# A nanobody against the helical face of a MerR family regulator

A lone tryptophan lies among charged and aliphatic side chains on the helical face of the target, a MerR family transcriptional regulator from Capnocytophaga. All structures and effects on binding described here are computed rather than measured.

Target sequence: MEERISKEEIIRLYNIEVSFFNDLVSSGLIQTEVINNTTYLHYDQLSAFERFTNWHYDLEVNMAGLEIIHHLLEQIEALKR

Starting nanobody (VHH): EVQLVESGGGLVQAGGSLRLSCAASGFTGTFPLMDWYRQAPGKQRVVVASILETGIALYSNSVKGRFTISRDNAKNTVYLQMNSLKPEDTAVYYCAAYRIPPGEPPTPYWGQGTQVTVSS

Predicted starting complex, target first:
């Protein structure tokens, strides 16, 4: 059972723009790994990827909005401990 | 274990209203994020509304102005008030709730869904 999925497969399965995937990686919202010149998303990142994708495409949140909301939610969770 | 249970679905005439509820159990604390999704027959599941723990809400353009998401943090319950319903709103509606641990991927929890049918 593979623990990762390639960038090409993600783009095909979720029918998203390559630029959006790249923006998620460059902003640090998702983590990827490059093995033999192929970019992979680890399976444990899929729920995060799906969340950002839904907000972006279904609720029309742009990259700046995704980053701000994500960081604020992390700060709220950290304060509850 | 965390369980989400939707209720309030049913059959309603176009122009009518329904109020959906989703109660979470088996979790101590407040979910930072709760959503309503819907899935029409033969279509992919889409998010129609999201609400932050703070009460800030986001809506898809297809429901903006007609649907209102709200939450009661004391009861770990999220609501969707659906007004001016149209036949195209017919779908199974799912609630989702997320934990967002610092430095970890979000953990999604899903309800079983409640059917909403809007007749013309």
């Amino acid at each position: 059972m593979e623990e990762r999925i390639s960038k090409e497969e993600i783009i095909r399965l979720y029918n998203i723009e390559v630029s959006f995937f790249n923006d998620l990686v460059s902003s640090g919202l998702i983590q990827t790994e490059v093995i033999n010149n192929t970019t992979y998303l680890h399976y444990d990142q899929l729920s995060a990827f799906e969340r950002f994708t839904n907000w972006h495409y279904d609720l029309e949140v742009n990259m700046a909005g995704l980053e701000i909301i994500h960081h604020l939610l992390e700060q709220i969770e950290a304060l509850k401990r | 274990e965390v369980q989400l249970v939707e209720s309030g679905g049913g059959l309603v005439q176009a122009g009518g209203s329904l109020r959906l509820s989703c109660a979470a159990s088996g979790f101590t604390g407040t979910f930072p994020l709760m959503d309503w999704y819907r899935q029409a027959p033969g279509k992919q599941r889409v998010v129609v509304a999201s609400i932050l723990e703070t009460g800030i809400a986001l809506y898809s353009n297809s429901v903006k102005g007609r649907f209102t998401i709200s939450r009661d943090n004391a009861k770990n319950t999220v609501y969707l008030q659906m007004n001016s319903l149209k036949p195209e709103d017919t779908a199974v509606y799912y609630c989702a709730a997320y934990r967002i641990p610092p430095g970890e991927p979000p953990t999604p929890y899903w309800g079983q869904g409640t059917q909403v049918t809007v007749s013309s």

Numbering is sequential along each chain. Initially, binder Leu33 packs against target Trp55 and Arg51, while the framework meets target Asn54 and Asp58 to Glu60. The CDR loops also reach the target helix bearing Leu73, Glu77 and Lys80, and CDR3 extends to target Ser47 and Ala48. Each variant changes the current lead, the best nanobody so far, and is compared with it.

## The loops around target Leu73 and Lys80

Changing Pro32 to Tyr in CDR1 is predicted to impair binding greatly. The proline rests against target Glu77, and with tyrosine no reliable complex emerges. The position may lack room for an aromatic ring, or the loop may need proline's rigidity.

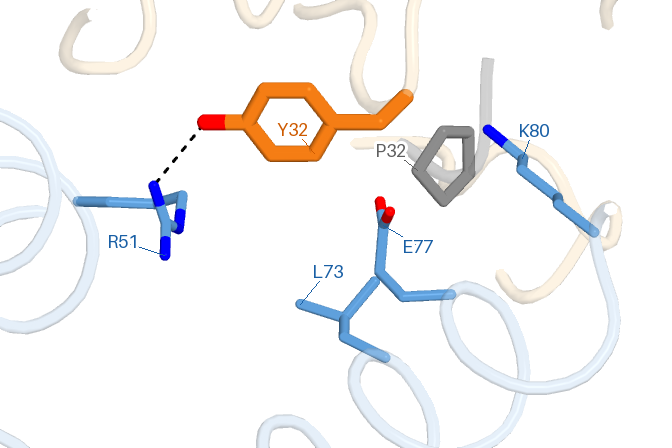
Pro32 to Tyr near target Leu73, Glu77 and Lys80, with the old side chain gray, the new one orange and target residues blue. Each close-up shows one of several predicted models, with close polar atoms joined by dashes; a bond that most other predictions lack is treated as absent in the text.

A variant combining Thr30 to Asn in CDR1 with Pro105 to Tyr in CDR3 scores below the starting design. Binder Thr30 hydrogen-bonds through its backbone to target Lys80, while Pro105 grazes target Asp44, Gln45 and Ser47. The variant's placement is uncertain, so contacts cannot explain the decline.

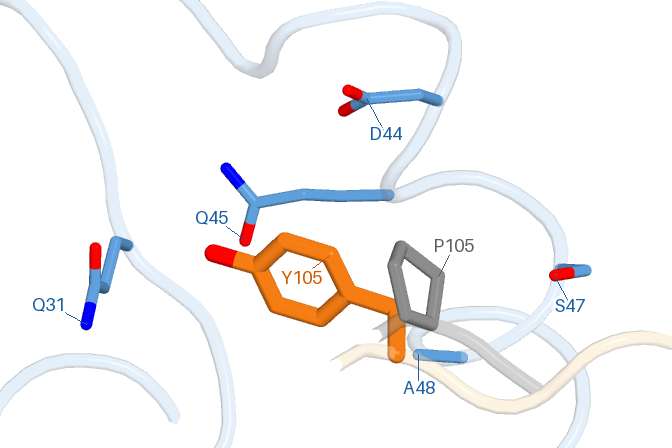
Pro105 to Tyr beside target Asp44, Gln45 and Ser47.

With Leu52 to Trp in CDR2, the modelled interface deteriorates sharply. Leucine makes a hydrophobic contact with target Leu73, whereas the tryptophan variant finds no dependable binding arrangement. The indole is probably too bulky here.

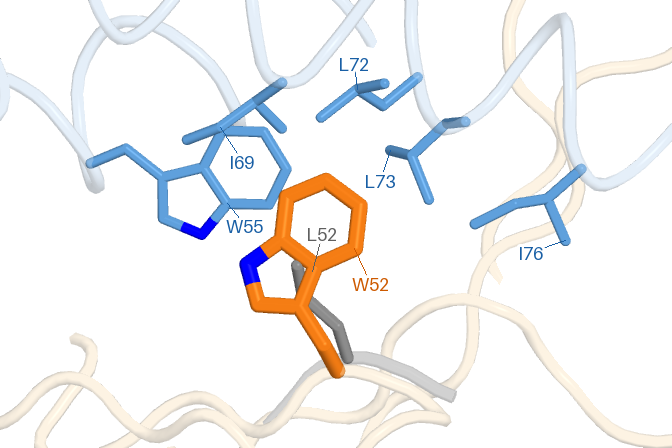
Leu52 to Trp among target Trp55, Ile69, Leu73 and Ile76.

Tyr98 to Gln with Ile100 to Met, both in CDR3, scores about level with the starting design, which remains the current lead. Methionine preserves isoleucine's packing on target Leu73, but glutamine loses most of tyrosine's contact with target Arg51. Either both changes are tolerated or their effects offset each other.

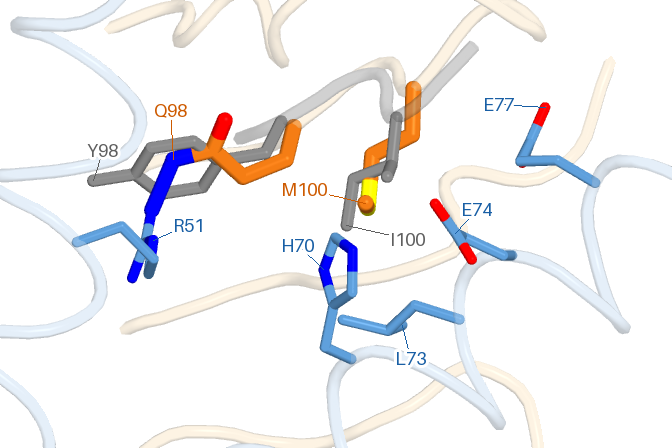
Tyr98 to Gln and Ile100 to Met with target Arg51, Leu73 and Glu74.

## The target Ser47 and Arg51 patch and the surrounding loops

Gly29 to Phe and Thr30 to Ser in CDR1, together with Pro106 to Glu in CDR3, are predicted to improve binding greatly, and this variant becomes the current lead. Proline offered a backbone hydrogen bond to target Ser47 and packing on Ala48. Glutamate hydrogen-bonds to both and forms a salt bridge with target Arg51, which loses its bridge to binder Asp35. Binder Phe29 adds packing on target Lys80, and Ser30 keeps the backbone bond there. The new charge pairing plausibly contributes, although this variant cannot apportion the gain.

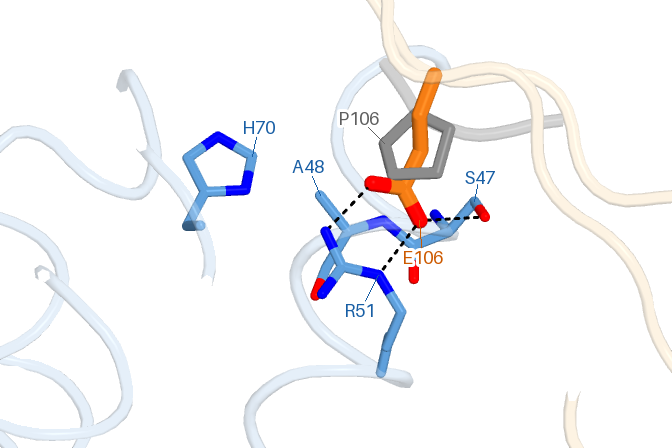
Pro106 to Glu with target Ser47, Ala48 and Arg51.

Asp35 to Arg, Leu52 to Ile and Pro102 to Leu, one in each CDR, are together strongly disfavored by the calculation. In the current lead these positions lie against target Trp55, Ile69 and Leu73, and Glu74 and Ala78, respectively. The variant cannot be placed reliably. Repulsion between the new arginine and target Arg51 is one possible cause.

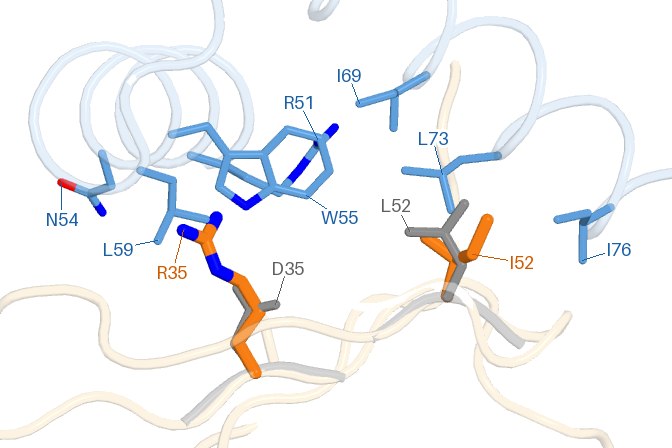
Asp35 to Arg and Leu52 to Ile, overlaid on the earlier pose, near target Arg51, Trp55 and Leu73.

The variant with Ser30 to Pro, Glu106 to Pro and Pro108 to Ala scores far below the current lead. Position 30 retains its backbone bond to target Lys80. Proline at 106, however, gives up the hydrogen bonds and the bridge to target Arg51, and alanine at 108 scarcely reaches target Ser47. The damage therefore probably lies in CDR3.

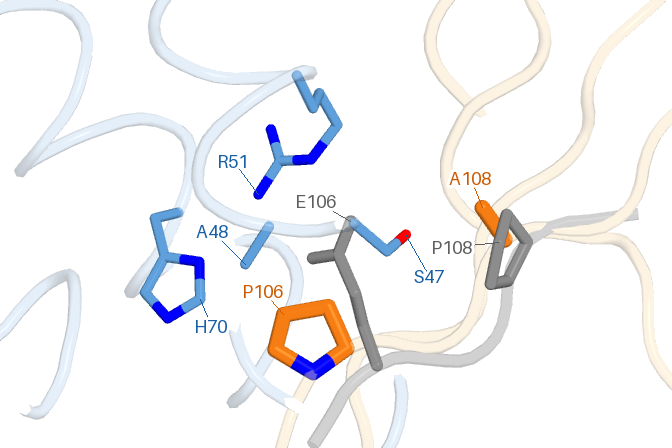
Glu106 to Pro and Pro108 to Ala opposite target Ser47, Ala48 and Arg51.

Pairing Pro32 to Tyr with Arg99 to Asn is expected to give a much weaker binder. Arg99 in CDR3 forms a salt bridge with target Glu77 that neutral asparagine cannot replace, and no convincing complex results. Since Tyr32 was already damaging alone, the cost of losing that bridge is unknown.

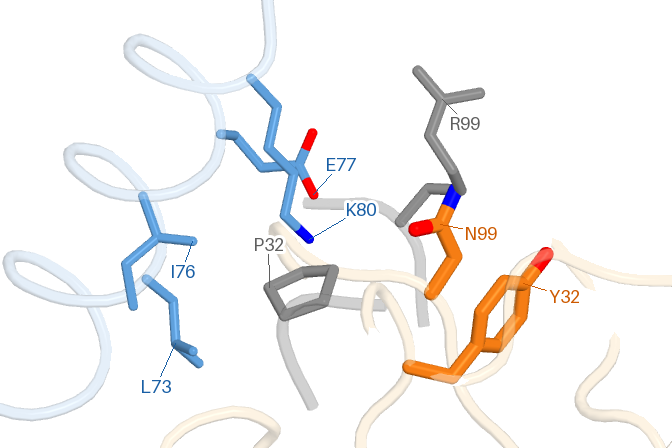
Pro32 to Tyr and Arg99 to Asn near target Ile76, Glu77 and Lys80.

Leu58 to Ile in CDR2 with Pro108 to His in CDR3 is favored by the calculation, and both changes are carried forward. Isoleucine keeps the contact with target Leu59. Histidine lies against target Ser47 as proline did, but its polar ring adds a hydrogen bond, and binder Glu106 gains packing on target Arg51. The added bond may explain the gain, though neither change is tested alone.

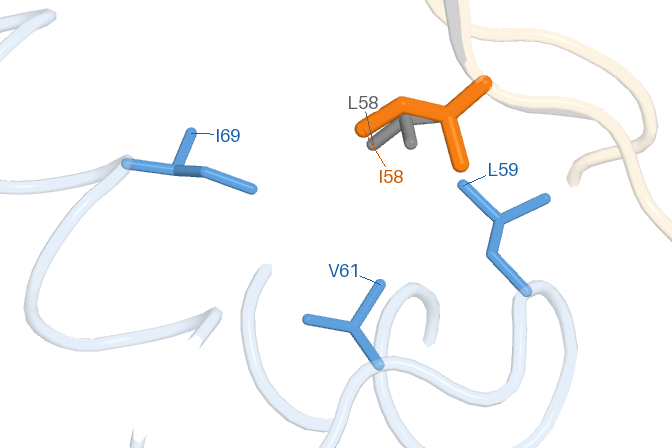
Leu58 to Ile beside target Leu59, Val61 and Ile69.

When Asp35 to Phe, Arg99 to Lys and Ile100 to Leu are combined, the modelled interface deteriorates severely. Binder Arg99 pairs with target Glu77, Ile100 lies against target Leu73 and Glu74, and Asp35 only brushes target Trp55. Phenylalanine is the least conservative change, but without a trustworthy structure the cause remains open.

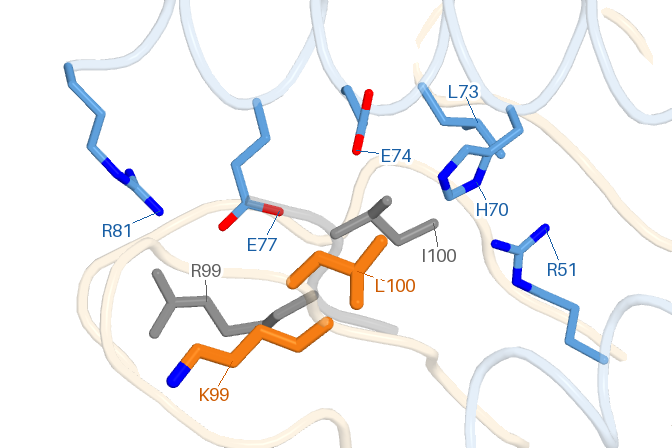
Arg99 to Lys and Ile100 to Leu, overlaid on the earlier pose, with target Leu73, Glu74 and Glu77.

Glu53 to Trp in CDR2 scores far below the current lead. Glutamate packs against target Ile76 and Lys80 and forms a salt bridge with the lysine, while the variant has no well-defined binding mode. Lost charge pairing, added bulk or both could be responsible.

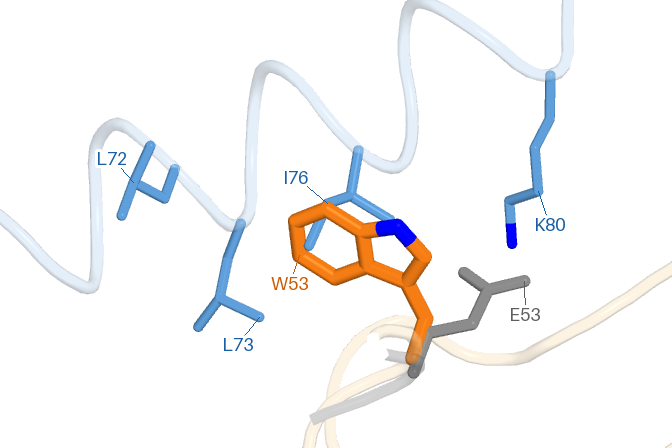
Glu53 to Trp, overlaid on the earlier pose, beside target Ile76 and Lys80.

Phe29 to Leu with Glu106 to Arg is predicted to impair binding greatly. Binder Phe29 now only skims target Lys80 and Arg81, whereas Glu106 engages target Ser47, Ala48 and Arg51. No reliable complex is obtained, plausibly because the charge reversal sets one arginine against another.

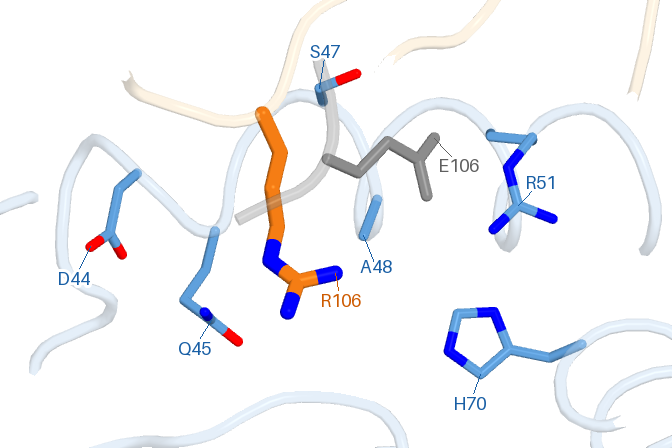
Glu106 to Arg, overlaid on the earlier pose, near target Ser47, Ala48 and Arg51.

## The contact with target Trp55

Asp35 to Glu in CDR1 scores above the current lead and replaces it. Aspartate hardly reaches target Trp55, but glutamate forms a hydrogen bond with it, and binder Ile58 gains packing on the same residue. The extra methylene appears to bring the carboxylate within range of the indole NH.

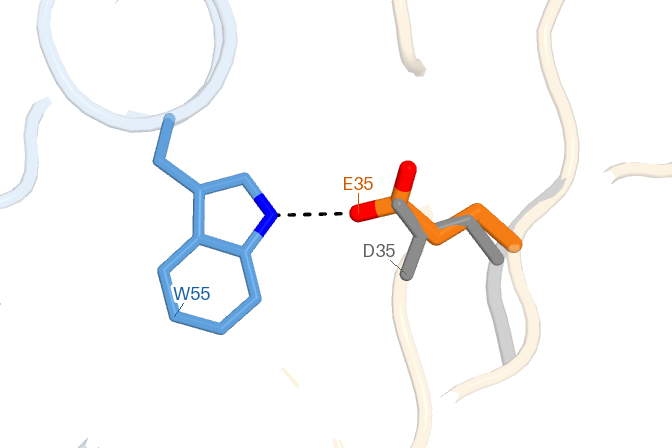
Asp35 to Glu beside target Trp55.

Glu35 to Met with Pro105 to Trp is expected to give a weaker binder. Methionine touches target Trp55 without the hydrogen bond. The new tryptophan keeps proline's packing on target Asp44, adds a hydrogen bond to it and reaches target Gln45. These gains apparently fail to offset the losses, which include binder Ile58 on target Trp55 and binder Pro102 on target Ala78.

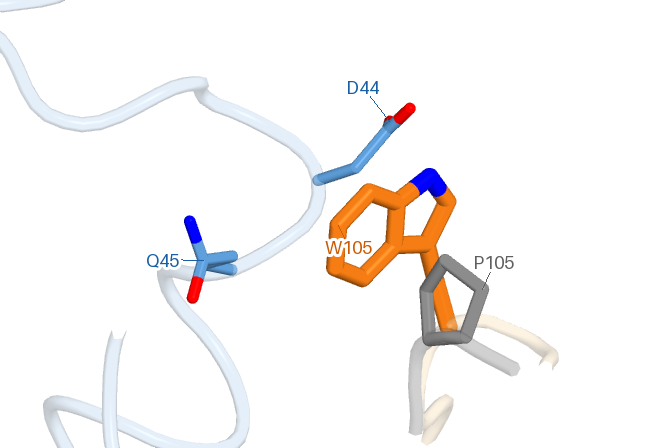
Pro105 to Trp with target Asp44 and Gln45.

Glu35 to Tyr is strongly disfavored by the calculation. Tyrosine makes no stable target contact, so the bond to target Trp55 disappears. Binder Ser50 and Ile58 also lose their packing on that tryptophan, as does His108 on target Ser47, suggesting that the large ring disturbs the surrounding fit.

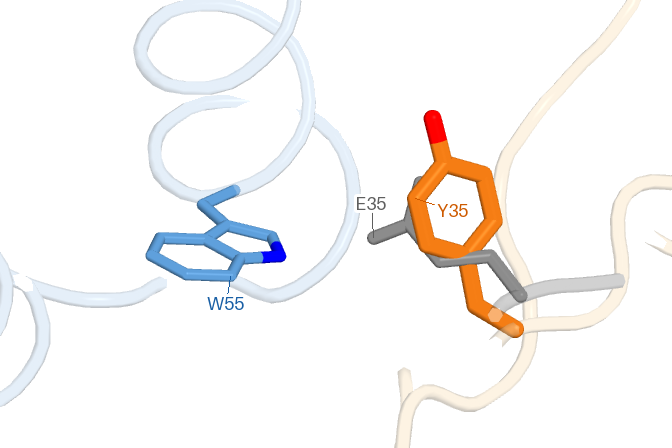
Glu35 to Tyr beside target Trp55.

## Charge and reach around target Arg51

With Glu106 to Phe and His108 to Glu, the modelled interface deteriorates. Phenylalanine spreads over target Ser47, Ala48, Arg51 and His70 but cannot form a salt bridge. Binder Glu108 takes over the bridge to target Arg51 and keeps the bond to Ser47, although it sits near the like charge of target Glu50. Packing on target Trp55 also diminishes, so relocating the acid seems to compensate only partly.

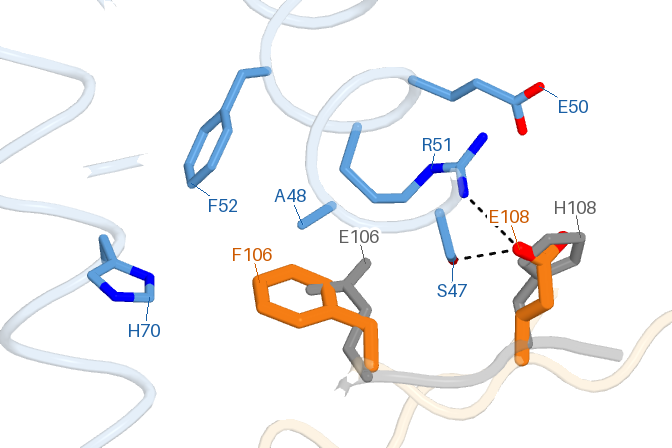
Glu106 to Phe and His108 to Glu among target Ser47, Glu50, Arg51 and His70.

The variant carrying Glu35 to Asp, Leu52 to Ile and His108 to Ser scores below the current lead. Isoleucine still meets target Leu73, and serine keeps the hydrogen bond to target Ser47 without histidine's packing. Aspartate loses the bond to target Trp55, reversing an earlier gain, which may suffice to explain the decline.

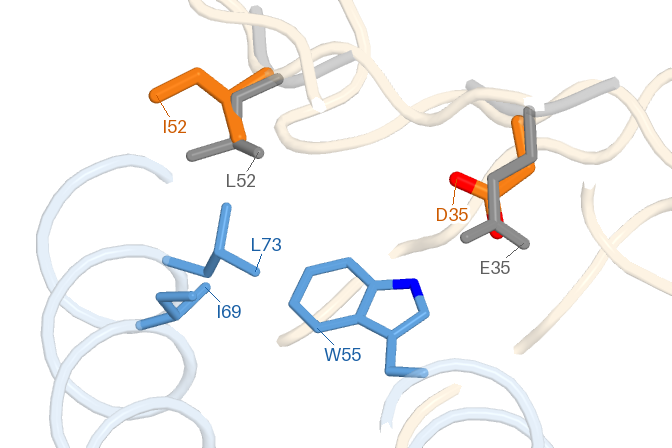
Glu35 to Asp and Leu52 to Ile with target Trp55, Ile69 and Leu73.

Glu106 to Leu is predicted to impair binding greatly. Leucine covers target Ser47, Ala48 and Arg51 but forms neither the hydrogen bond nor the salt bridge, and binder Ser50 and Ile58 lose their packing on target Trp55. This single change gives the clearest indication that packing cannot substitute for the carboxylate.

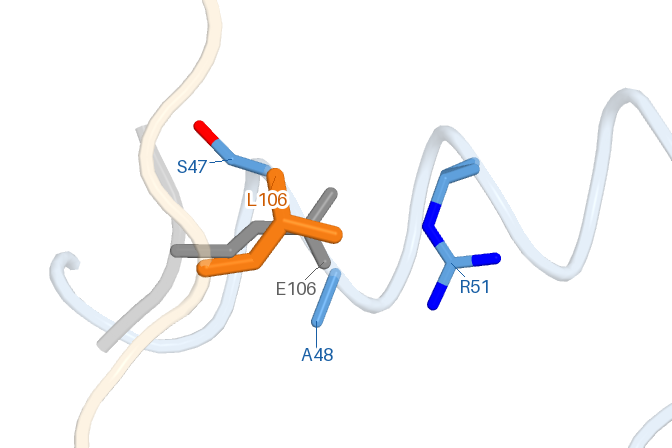
Glu106 to Leu opposite target Ser47, Ala48 and Arg51.

Glu104 to Arg, Glu106 to Asp and Thr107 to Phe, all in CDR3, are together disfavored by the calculation. Positions 104 and 107 make little or no target contact before or after. Aspartate retains the bridge to target Arg51 but loses the bond to target Ser47, and packing on target Trp55 again recedes. Glutamate's length may thus matter alongside its charge.

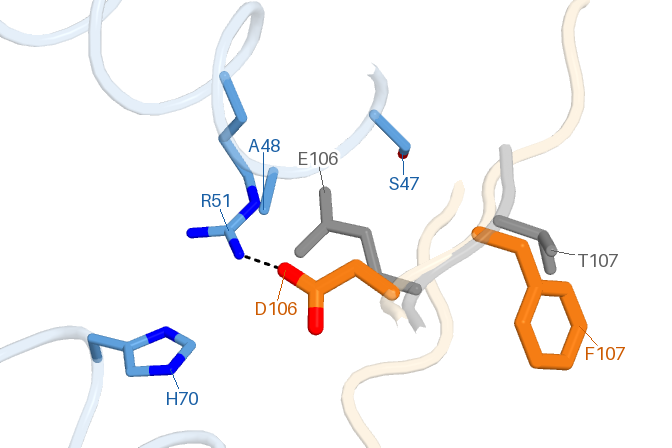
Glu106 to Asp and Thr107 to Phe near target Ser47, Ala48 and Arg51.

## The interface as a whole

The best design carries Gly29 to Phe, Thr30 to Ser, Asp35 to Glu, Leu58 to Ile, Pro106 to Glu and Pro108 to His. It scores far above the starting nanobody, and its interface is predicted with confidence.

Its sequence is: EVQLVESGGGLVQAGGSLRLSCAASGFTFSFPLMEWYRQAPGKQRVVVASILETGIAIYSNSVKGRFTISRDNAKNTVYLQMNSLKPEDTAVYYCAAYRIPPGEPETHYWGQGTQVTVSS

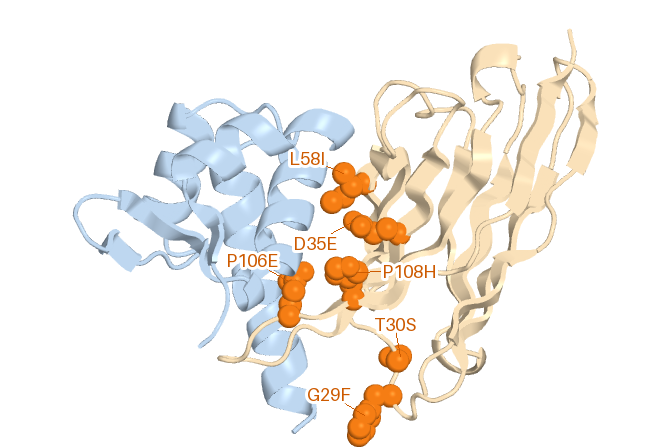
The whole final complex, with the target pale blue, the binder pale orange and side chains that differ from the start as orange spheres.

The predictions favor a binder with glutamates at three positions. Glu106 pairs with target Arg51 while hydrogen-bonding to Ser47, Glu35 reaches target Trp55, and Glu53 pairs with target Lys80. At binder position 108, histidine offers both packing and a hydrogen bond to target Ser47, although its benefit is seen only together with Ile58.

Around these polar contacts, the favored design keeps medium-sized aliphatic side chains: Leu52 and Ile100 against target Leu73, and Leu33 and Ile58 against target Trp55. The framework contacts along target Asn54 to Glu60 are retained but untested.

The calculations argue against large aromatic residues at binder positions 32, 35, 52 and 53, and against removing or reversing the charge at 106. At positions 35 and 106, they prefer an acid long enough to reach its hydrogen-bond partner over a hydrophobic side chain that merely covers the surface.